# Antibody variants against a DUF6455 family protein

The target is a DUF6455 family protein from Celeribacter sp., possibly a single domain of it: MPMSVNPTFRGHSMLLSEMAETLGVDLAGAVRRGDIAPLDLVNRVYRCQSCSSPDICSKFIAAHKQTGARLAPCYCRNKEALEQMARVEATPSTRARSDKR

The starting antibody Fv, numbered sequentially along each chain, is: VH: DVQLQESGPSLVKPSQTLSLTCSVTGDSANNDLWSWIRKFPGNRLEYMGYVYEDEYIEYNPSLKSRISITRDTSKNQYYLDLNSVTTEDTATYYCANINQGYWGQGTLVTVSA VL: DIVLTQSPATLSVTPGNSVSLSCRASQSVSSDLHWYQQKSHESPRLLIKYASTRASGIPSRFRGRGRGTRFRLSINSVETEDFGMYFCQQTKTPPLTFGGGTKLEIK

This is the structural model for those sequences.
Amino acid sequence: MPMSVNPTFRGHSMLLSEMAETLGVDLAGAVRRGDIAPLDLVNRVYRCQSCSSPDICSKFIAAHKQTGARLAPCYCRNKEALEQMARVEATPSTRARSDKR
Amino acid sequence: DVQLQESGPSLVKPSQTLSLTCSVTGDSANNDLWSWIRKFPGNRLEYMGYVYEDEYIEYNPSLKSRISITRDTSKNQYYLDLNSVTTEDTATYYCANINQGYWGQGTLVTVSA
Amino acid sequence: DIVLTQSPATLSVTPGNSVSLSCRASQSVSSDLHWYQQKSHESPRLLIKYASTRASGIPSRFRGRGRGTRFRLSINSVETEDFGMYFCQQTKTPPLTFGGGTKLEIK
């Protein structure tokens, strides 16, 4: 986990990555492929830092570790972003397509 | 806490390269976005570009042909080079971690003959 | 580029009164919109991150709201230390852009 500005940044980077994996999103791969910019990843981490529900988030991830999940939980500050990334991952012919510059 | 300090010349002649250094101290110097921003006379702020983990660099398209941002990890310093400056590049230059809200104090650079 | 339009350009207020500042984006920035305060001869100070979350140490009289293209910063009971420039900034889409600012000045 090479991304950290402070200790709480590292903790939320891990939770974000685990939630993304639960939804079928490979965040590190998406950044490497250029499917998302590092700025967008950092935004997701810092938005996650404002979440008041890290314990519930951890429990959700643990409960779905083997099965995965189709939708992020309603309290997730990154629900829409992660679900959109999951849709992009599921569309191989348009995977490199970007809605932004 | 993180502290940022810009350093470099305060006066640069037209057509030269403006070179600035950002020195970062504190426990959050690694593995994040490091940005350069400038403020023109009249209070207009312009984002210049960032570097992420020394691998990914993104520049404002308006500066793309003239700008270079680099890092020396052994010194924990980030560098801005802006080529072929004109008087329109006169501004206060900041280094910053924009997502955390950490900014340096800024350094005024005047481009004048 | 995403253009952020702030209004009004200048806002004169007597301390103790409340104000609201506007920022409109030319296309959706979701909630990746932040507010900064900059006083004369100082660096920008982060007030509100991600539309509505106060940064550490920011008084509760500062409140942000909005999503998509329309955002507001409210300051309840303006204090003398609140005068200065206010900028919105988006981090949704590179290149990152700032609004033109609103000057809050004493009436």

All structures here come from a model, and the binding effects are predicted from them rather than measured.

## 1. What does heavy-chain Tyr52→Trp/Tyr56→Leu do?

Predicted binding is about unchanged, so the starting design remains the running best. In CDR-H2, Tyr52 lies against target Met3, Pro38 and Val42, whereas the bulkier Trp finds no lasting contact in a shifted pose. Leu56 still meets target Pro38. The contacts do not explain why the loss costs so little.

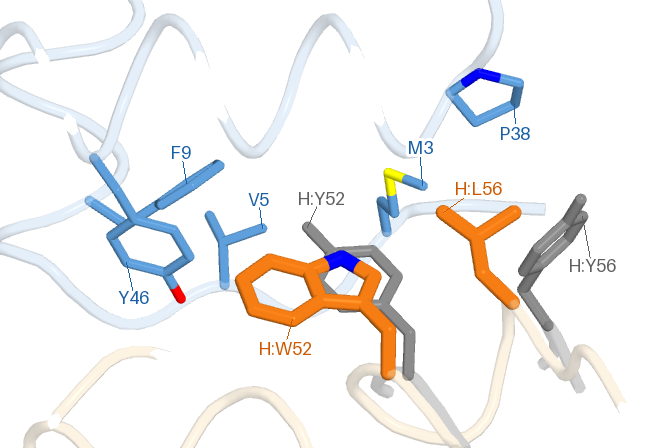
Heavy-chain Tyr52→Trp/Tyr56→Leu near target Met3 and Pro38, with the old binder laid onto the new pose (old side chains gray, new orange, target residues blue). Only one of the repeated predictions is pictured each time, with dashes for its possible hydrogen bonds; a bond that most other predictions lack is treated as absent in the text.

## 2. How does heavy-chain Tyr50→Thr/Glu53→Tyr with light-chain Thr53→Ser fare?

This variant is expected to be a much weaker binder and is dropped. The model cannot place it reliably, so only the old contacts offer clues. Heavy-chain Tyr50 covers target Leu39, which a short Thr may not reach. Heavy-chain Glu53 only grazes target Pro2 and Met3, as light-chain Thr53 does target Ser50 and Arg77.

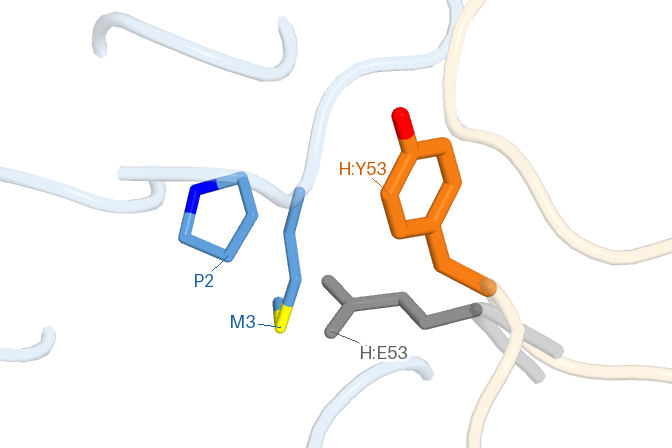
Heavy-chain Glu53→Tyr near target Pro2 and Met3, with the variant laid onto the earlier pose.

## 3. What follows from heavy-chain Asn30→Thr/Tyr56→Phe/Asn99→Ser?

The modelled interaction gets weaker, the pose is uncertain, and the running best stays. Asn30 has little contact to lose, and Phe retains the ring that Tyr56 sets against target Pro38. Asn99 in CDR-H3 touches target Val42 and Tyr46 and hydrogen-bonds to Asn43, so shortening it is a plausible cause.

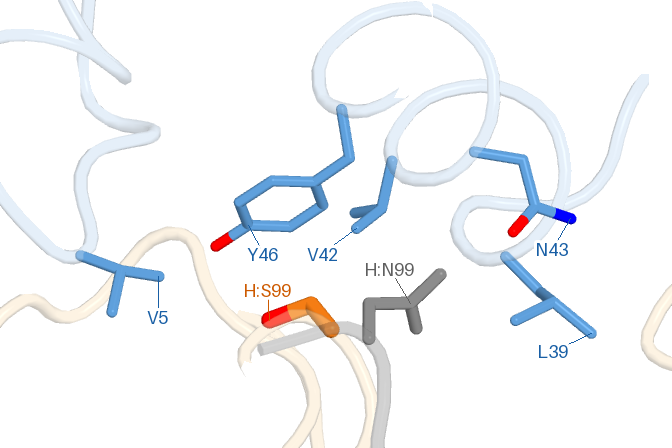
Heavy-chain Asn99→Ser near target Val42, Asn43 and Tyr46, with the variant laid onto the earlier pose.

## 4. Does heavy-chain Asp32→Gly/Asn99→Tyr change binding?

Predicted binding hardly moves, and neither substitution is kept. Tyr99 preserves the contacts of Asn99 with target Val42, Asn43 and Tyr46. Gly32 in CDR-H1 gives up a hydrogen bond to target Tyr46, but the pose shifts and the backbone of heavy-chain Leu33 supplies one, which may compensate.

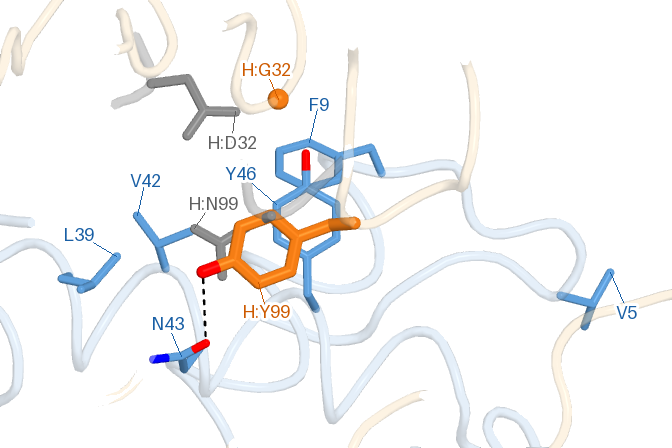
Heavy-chain Asp32→Gly/Asn99→Tyr near target Val42, Asn43 and Tyr46.

## 5. What about heavy-chain Asp32→Asn/Tyr52→Phe/Asn99→Ser?

The combination is computed to be strongly unfavorable, yields no dependable pose and is discarded. Each change looks mild, but the original residues all engage one target helix: Asp32 at Tyr46, Tyr52 at Pro38 and Val42, and Asn99 at Val42, Asn43 and Tyr46. Small disturbances there may add up.

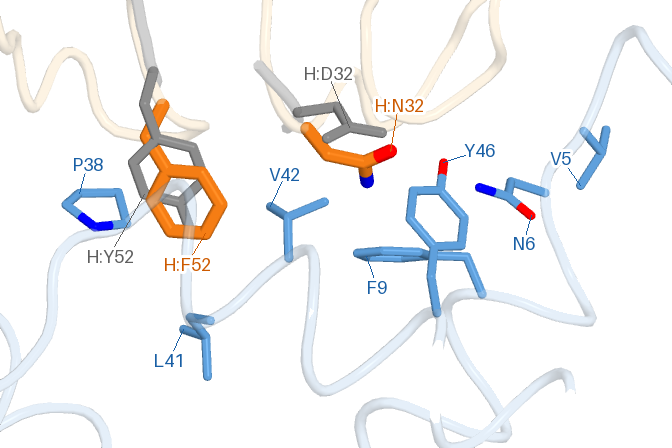
Heavy-chain Asp32→Asn/Tyr52→Phe near target Pro38, Val42 and Tyr46.

## 6. What is the effect of heavy-chain Asn31→Asp/Asn99→His?

The pair is predicted to strengthen binding and becomes the running best. His99 keeps the hydrogen bond to target Asn43 and offers a flat ring to Val42 and Tyr46. In the shifted pose, Asp31 rests against target Phe9, which Asn31 only brushed. Heavy-chain Ala29 also reaches Phe9, and Leu33 reaches target Pro38. This broader contact may explain the gain, though neither substitution is isolated.

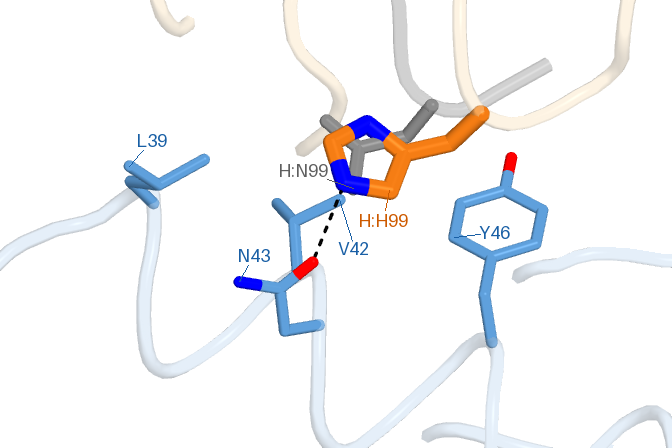
Heavy-chain Asn99→His beside target Val42, Asn43 and Tyr46.

## 7. How does heavy-chain Asp32→Tyr/Gln100→Asn with light-chain Leu96→Phe compare?

The modelled interaction gets far weaker, with no trustworthy pose, so the running best stands. Heavy-chain Asp32 and Gln100 both touch and hydrogen-bond to target Tyr46. A large Tyr32 could crowd that ring while a shorter Asn100 falls away from it. Light-chain Phe96 also adds bulk where Leu already meets target Leu39.

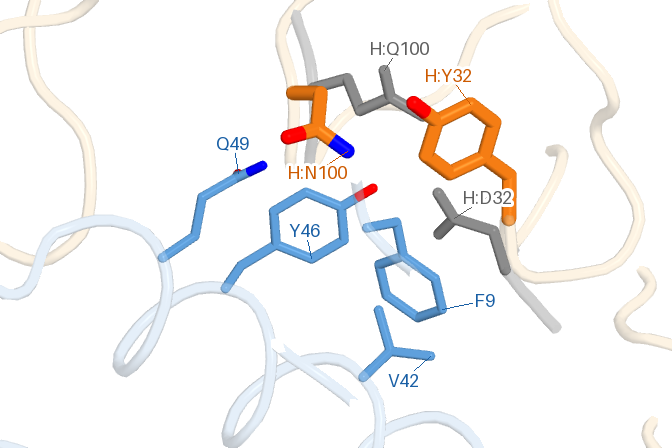
Heavy-chain Asp32→Tyr/Gln100→Asn near target Phe9 and Tyr46, with the variant laid onto the earlier pose.

## 8. What comes of heavy-chain Asp31→Glu with light-chain Asp32→Ala/Lys49→Asp?

These substitutions are predicted to weaken binding greatly and are not kept. The pose is unresolved, but Ala cannot form the salt bridges that light-chain Asp32 in CDR-L1 makes with target Arg44 and Arg47, a likely cost. Heavy-chain Glu31 lengthens a side chain lying on target Phe9, while light-chain Lys49, in the framework, only skims target Gln49.

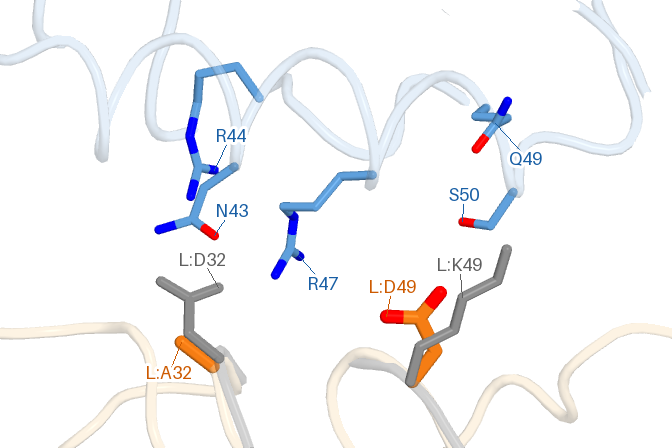
Light-chain Asp32→Ala/Lys49→Asp near target Arg44, Arg47 and Gln49, with the variant laid onto the earlier pose.

## 9. What does heavy-chain Asp31→Tyr/Tyr52→Ile with light-chain Lys49→Leu do?

This variant is expected to be a stronger binder and takes over as the running best. The pose shifts, and CDR-H1 trades contacts with target Phe9 for Tyr31 lying against target Pro7, Leu41 and Val45, a nonpolar patch suited to a ring. Ile52 still covers target Pro38 and Val42, while light-chain Leu49 has no persistent partner. New hydrogen bonds, from heavy-chain Asn30 to target Ser13 and light-chain Ser31 to target Arg47, may also help.

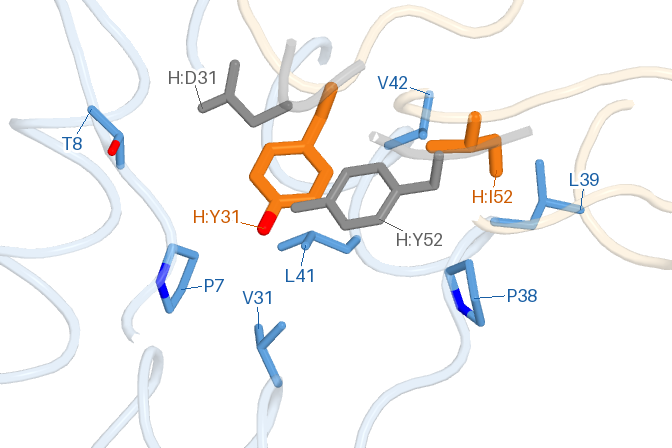
Heavy-chain Asp31→Tyr/Tyr52→Ile near target Pro7, Pro38, Leu41 and Val42.

## 10. How does heavy-chain Asn30→Arg/Tyr31→Lys with light-chain Asp32→Glu fare?

It is computed to be highly unfavorable and is set aside. Neither Arg30 nor Lys31 holds a contact, so the bond to target Ser13 and the nonpolar packing of Tyr31 disappear. Light-chain Glu32 bridges both target Arg44 and Arg47, where Asp in the running best reaches only Arg47, but this apparently cannot compensate.

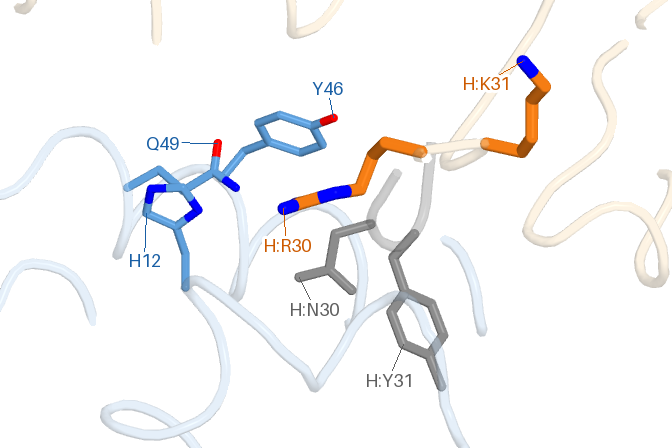
Heavy-chain Asn30→Arg/Tyr31→Lys with target His12, Tyr46 and Gln49, the old binder laid onto the new pose.

## 11. What happens with heavy-chain Tyr31→Phe and light-chain Asp32→Ser?

The modelled interaction gets weaker, leaving the running best in place. Phe31 keeps target Leu41 but swaps Pro7 and Val45 for Leu27. Light-chain Ser32 replaces the salt bridge to target Arg47 with a hydrogen bond to Asn43. As the pose moves, heavy-chain Asp32 and His99 lose their bonds to target Tyr46 and Asn43, which may outweigh new CDR-H1 contacts with target Phe9 and Arg10.

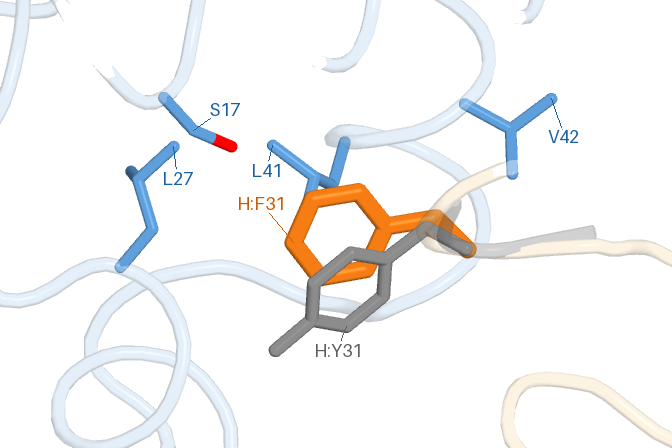
Heavy-chain Tyr31→Phe near target Leu27 and Leu41, with the old binder laid onto the new pose.

## 12. What about heavy-chain Tyr56→Phe/His99→Val with light-chain Thr53→Glu?

Binding is predicted to weaken sharply, and nothing is carried forward. Phe56 keeps target Pro38 and adds Met3. Light-chain Glu53 in CDR-L2 forms salt bridges with target Arg47 and Arg77, where Thr touched Ser50 and hydrogen-bonded to Arg77. However, nonpolar Val99 loses target Val42 and the bond to Asn43, a plausible cost. The bonds from heavy-chain Asn30 and light-chain Ser31 also go.

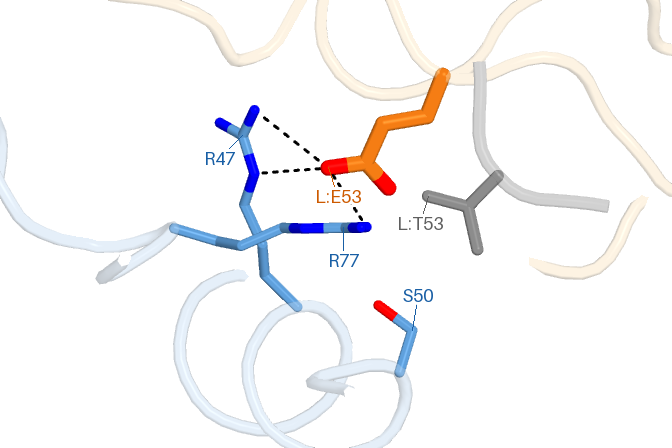
Light-chain Thr53→Glu beside target Arg47, Ser50 and Arg77.

## 13. How does light-chain Asp32→Trp/Pro94→His compare?

This variant is expected to be a far weaker binder and is rejected. Trp32 spreads over target Asn43, Arg44 and Arg47 but has no charge to pair with arginine. His94 in CDR-L3 scarcely reaches target Leu39, which Pro covered. The pose shifts and heavy-chain contacts with target Ser13, Leu41 and Val42 vanish, suggesting a poorer overall fit.

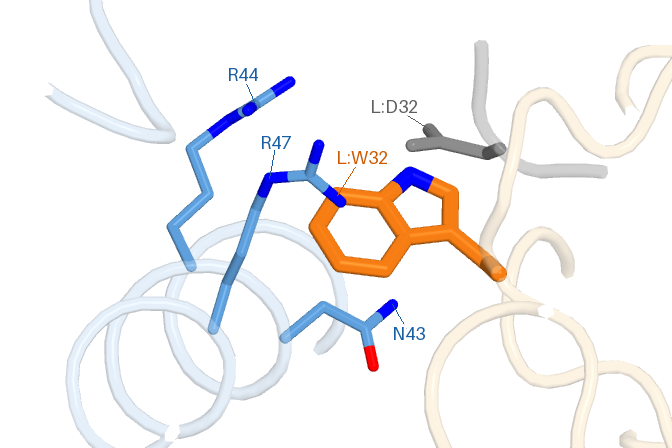
Light-chain Asp32→Trp beside target Asn43, Arg44 and Arg47.

## 14. What follows from heavy-chain Tyr50→Ser with light-chain Ser31→Gly?

The pair is computed to be very unfavorable, gives no reliable placement and is dropped. Gly removes the hydroxyl with which light-chain Ser31 bonds to target Arg47. Heavy-chain Tyr50 now hardly meets target Leu39, yet shrinking it has again accompanied a large predicted loss. Its ring may support neighboring residues.

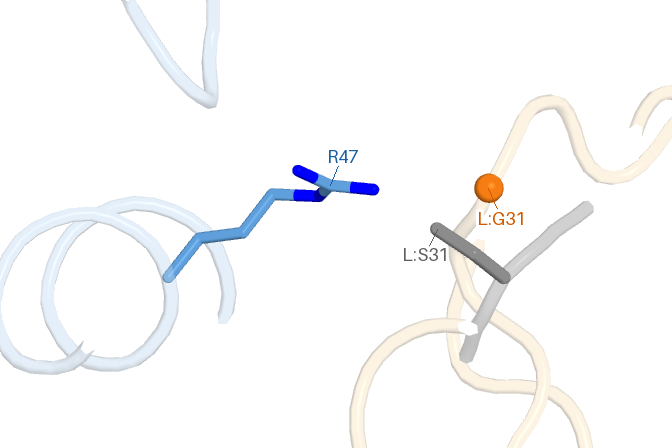
Light-chain Ser31→Gly near target Arg47.

## 15. What is the effect of heavy-chain Asp32→Glu/Ile52→Met with light-chain Tyr50→Glu?

The modelled interaction gets weaker, so the running best holds. Light-chain Tyr50 in CDR-L2 lies across target Asn43, Tyr46 and Arg47 and hydrogen-bonds to Asn43. Glu gains a salt bridge to Arg47 but abandons Asn43. In the shifted pose, heavy-chain Glu32 loses target Tyr46, Met52 loses Val42, and His99 no longer bonds to Asn43. New contacts elsewhere seem not to offset this looser hold on the helix.

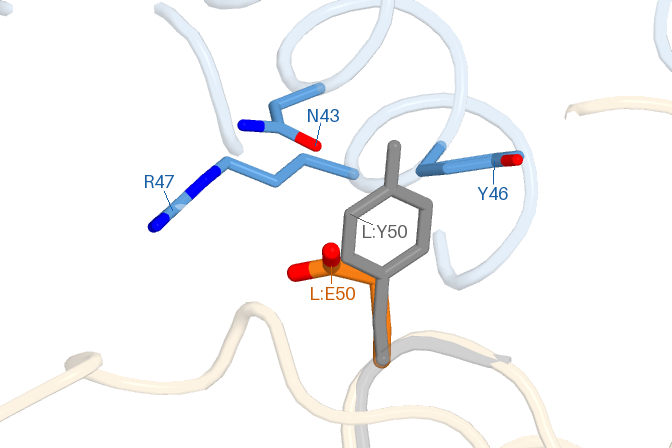
Light-chain Tyr50→Glu near target Asn43, Tyr46 and Arg47, with the old binder laid onto the new pose.

## 16. What comes of heavy-chain Asp32→Gln with light-chain Asp32→Tyr/Thr53→Glu?

The set is predicted to weaken binding and is not adopted. Light-chain Glu53 again bridges target Arg47 and Arg77, but light-chain Tyr32 exchanges its salt bridge for contact with target Asn43. The pose moves, and heavy-chain Gln32 and Asn30 make no bonds to target Tyr46 and Ser13. Moving the negative charge to CDR-L2 apparently does not cover these losses.

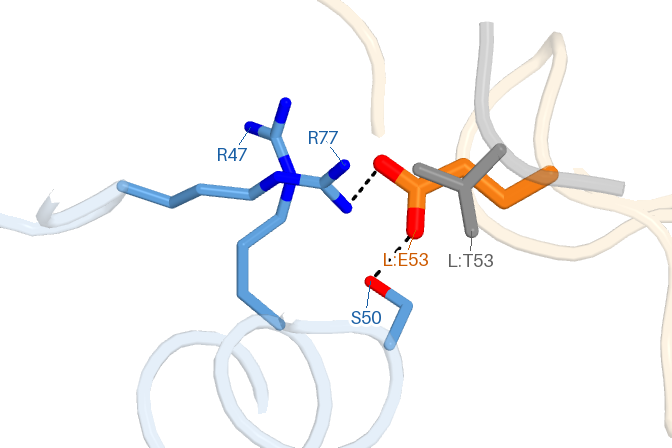
Light-chain Thr53→Glu with target Arg47, Ser50 and Arg77.

## 17. How does heavy-chain Asn30→Thr with light-chain Thr91→Lys fare?

A much weaker binder is expected, with no settled pose, and the running best is retained. Light-chain Thr91 in CDR-L3 hydrogen-bonds to target Asn43 through both backbone and side chain. A long, positive Lys may fit poorly there, close to target Arg44 and Arg47. Heavy-chain Thr30 also puts the bond to target Ser13 at risk.

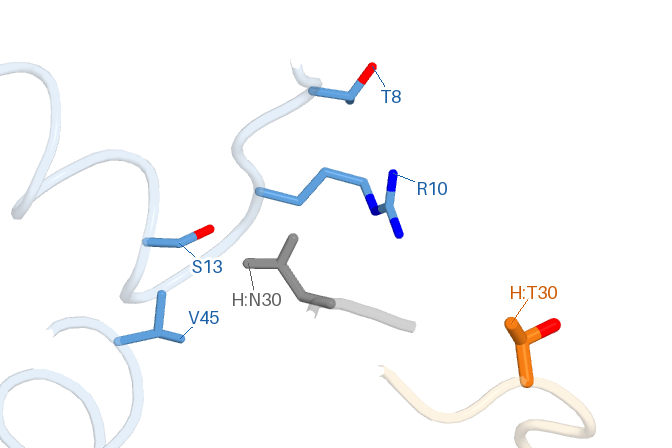
Heavy-chain Asn30→Thr near target Arg10 and Ser13, with the variant laid onto the earlier pose.

## 18. What does heavy-chain Asp32→Gly/Tyr56→Phe with light-chain Tyr50→Trp do?

The combination is computed to be favorable and becomes the running best. Light-chain Trp50 gives up the hydrogen bonds to target Asn43 but lays a broader ring over Asn43, Tyr46 and Arg47. Phe56 keeps target Pro38. Gly32 loses its bond to target Tyr46, yet may make room for the new ones from heavy-chain Asn97 and the Leu33 backbone. In the shifted pose, heavy-chain Tyr31 moves from target Leu41 to Arg10, and Asn30 and His99 release target Ser13 and Val42. No single substitution can be credited.

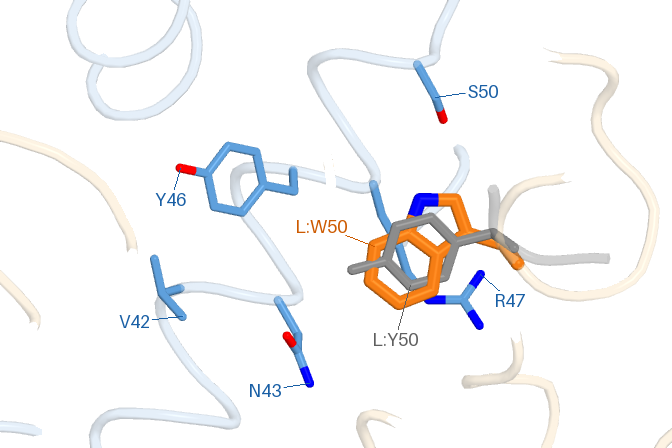
Light-chain Tyr50→Trp beside target Asn43, Tyr46 and Arg47.

## What the target wants from a binder

Variant 18 is the best overall and is predicted to bind far more strongly than the start, with a moderately confident interface. It carries heavy-chain Asn31→Tyr/Asp32→Gly/Tyr52→Ile/Tyr56→Phe/Asn99→His and light-chain Lys49→Leu/Tyr50→Trp.

Its sequence is: VH: DVQLQESGPSLVKPSQTLSLTCSVTGDSANYGLWSWIRKFPGNRLEYMGYVIEDEFIEYNPSLKSRISITRDTSKNQYYLDLNSVTTEDTATYYCANIHQGYWGQGTLVTVSA VL: DIVLTQSPATLSVTPGNSVSLSCRASQSVSSDLHWYQQKSHESPRLLILWASTRASGIPSRFRGRGRGTRFRLSINSVETEDFGMYFCQQTKTPPLTFGGGTKLEIK

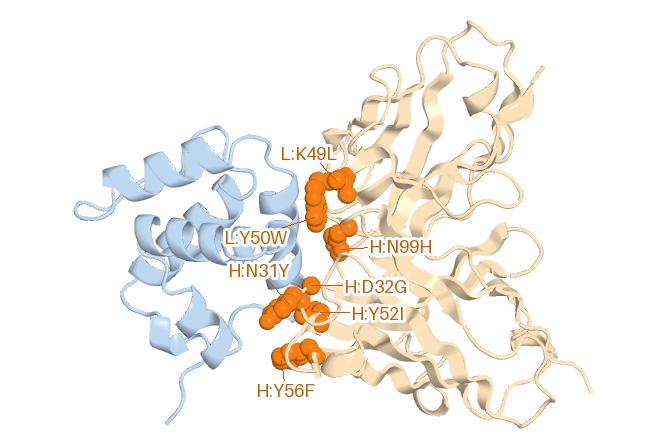
The final complex, with the target pale blue, the binder pale orange and side chains that differ from the start as orange spheres.

The predictions favor covering the target helix from Pro38 to Arg47. Its nonpolar Pro38, Leu39 and Val42 suit heavy-chain Leu33, Ile52 and Phe56 and light-chain Pro94. Target Asn43 and Tyr46 call for both rings and hydrogen bonds: light-chain Trp50 covers them, heavy-chain His99 and light-chain Thr91 bond to Asn43, and heavy-chain Asn97 and the Leu33 backbone bond to Tyr46, beside a small Gly32.

Around this core, the predictions favor heavy-chain Tyr31 against target Phe9 and Arg10, and acidic light-chain Asp32 facing target Arg44 and Arg47. Light-chain Ser31 and Thr53 offer hydroxyls to target Arg47 and Arg77, while light-chain Arg67 pairs with target Glu80.

Because substitutions always come in groups, the cautions are inferences. The predictions disfavor variants that shrink heavy-chain Tyr50, put Ser or Val at heavy-chain 99, remove the charge of light-chain Asp32, or add positive side chains at heavy-chain 30 and 31 or light-chain 91. They also disfavor gaining a salt bridge at the expense of contact with target Asn43 and Tyr46.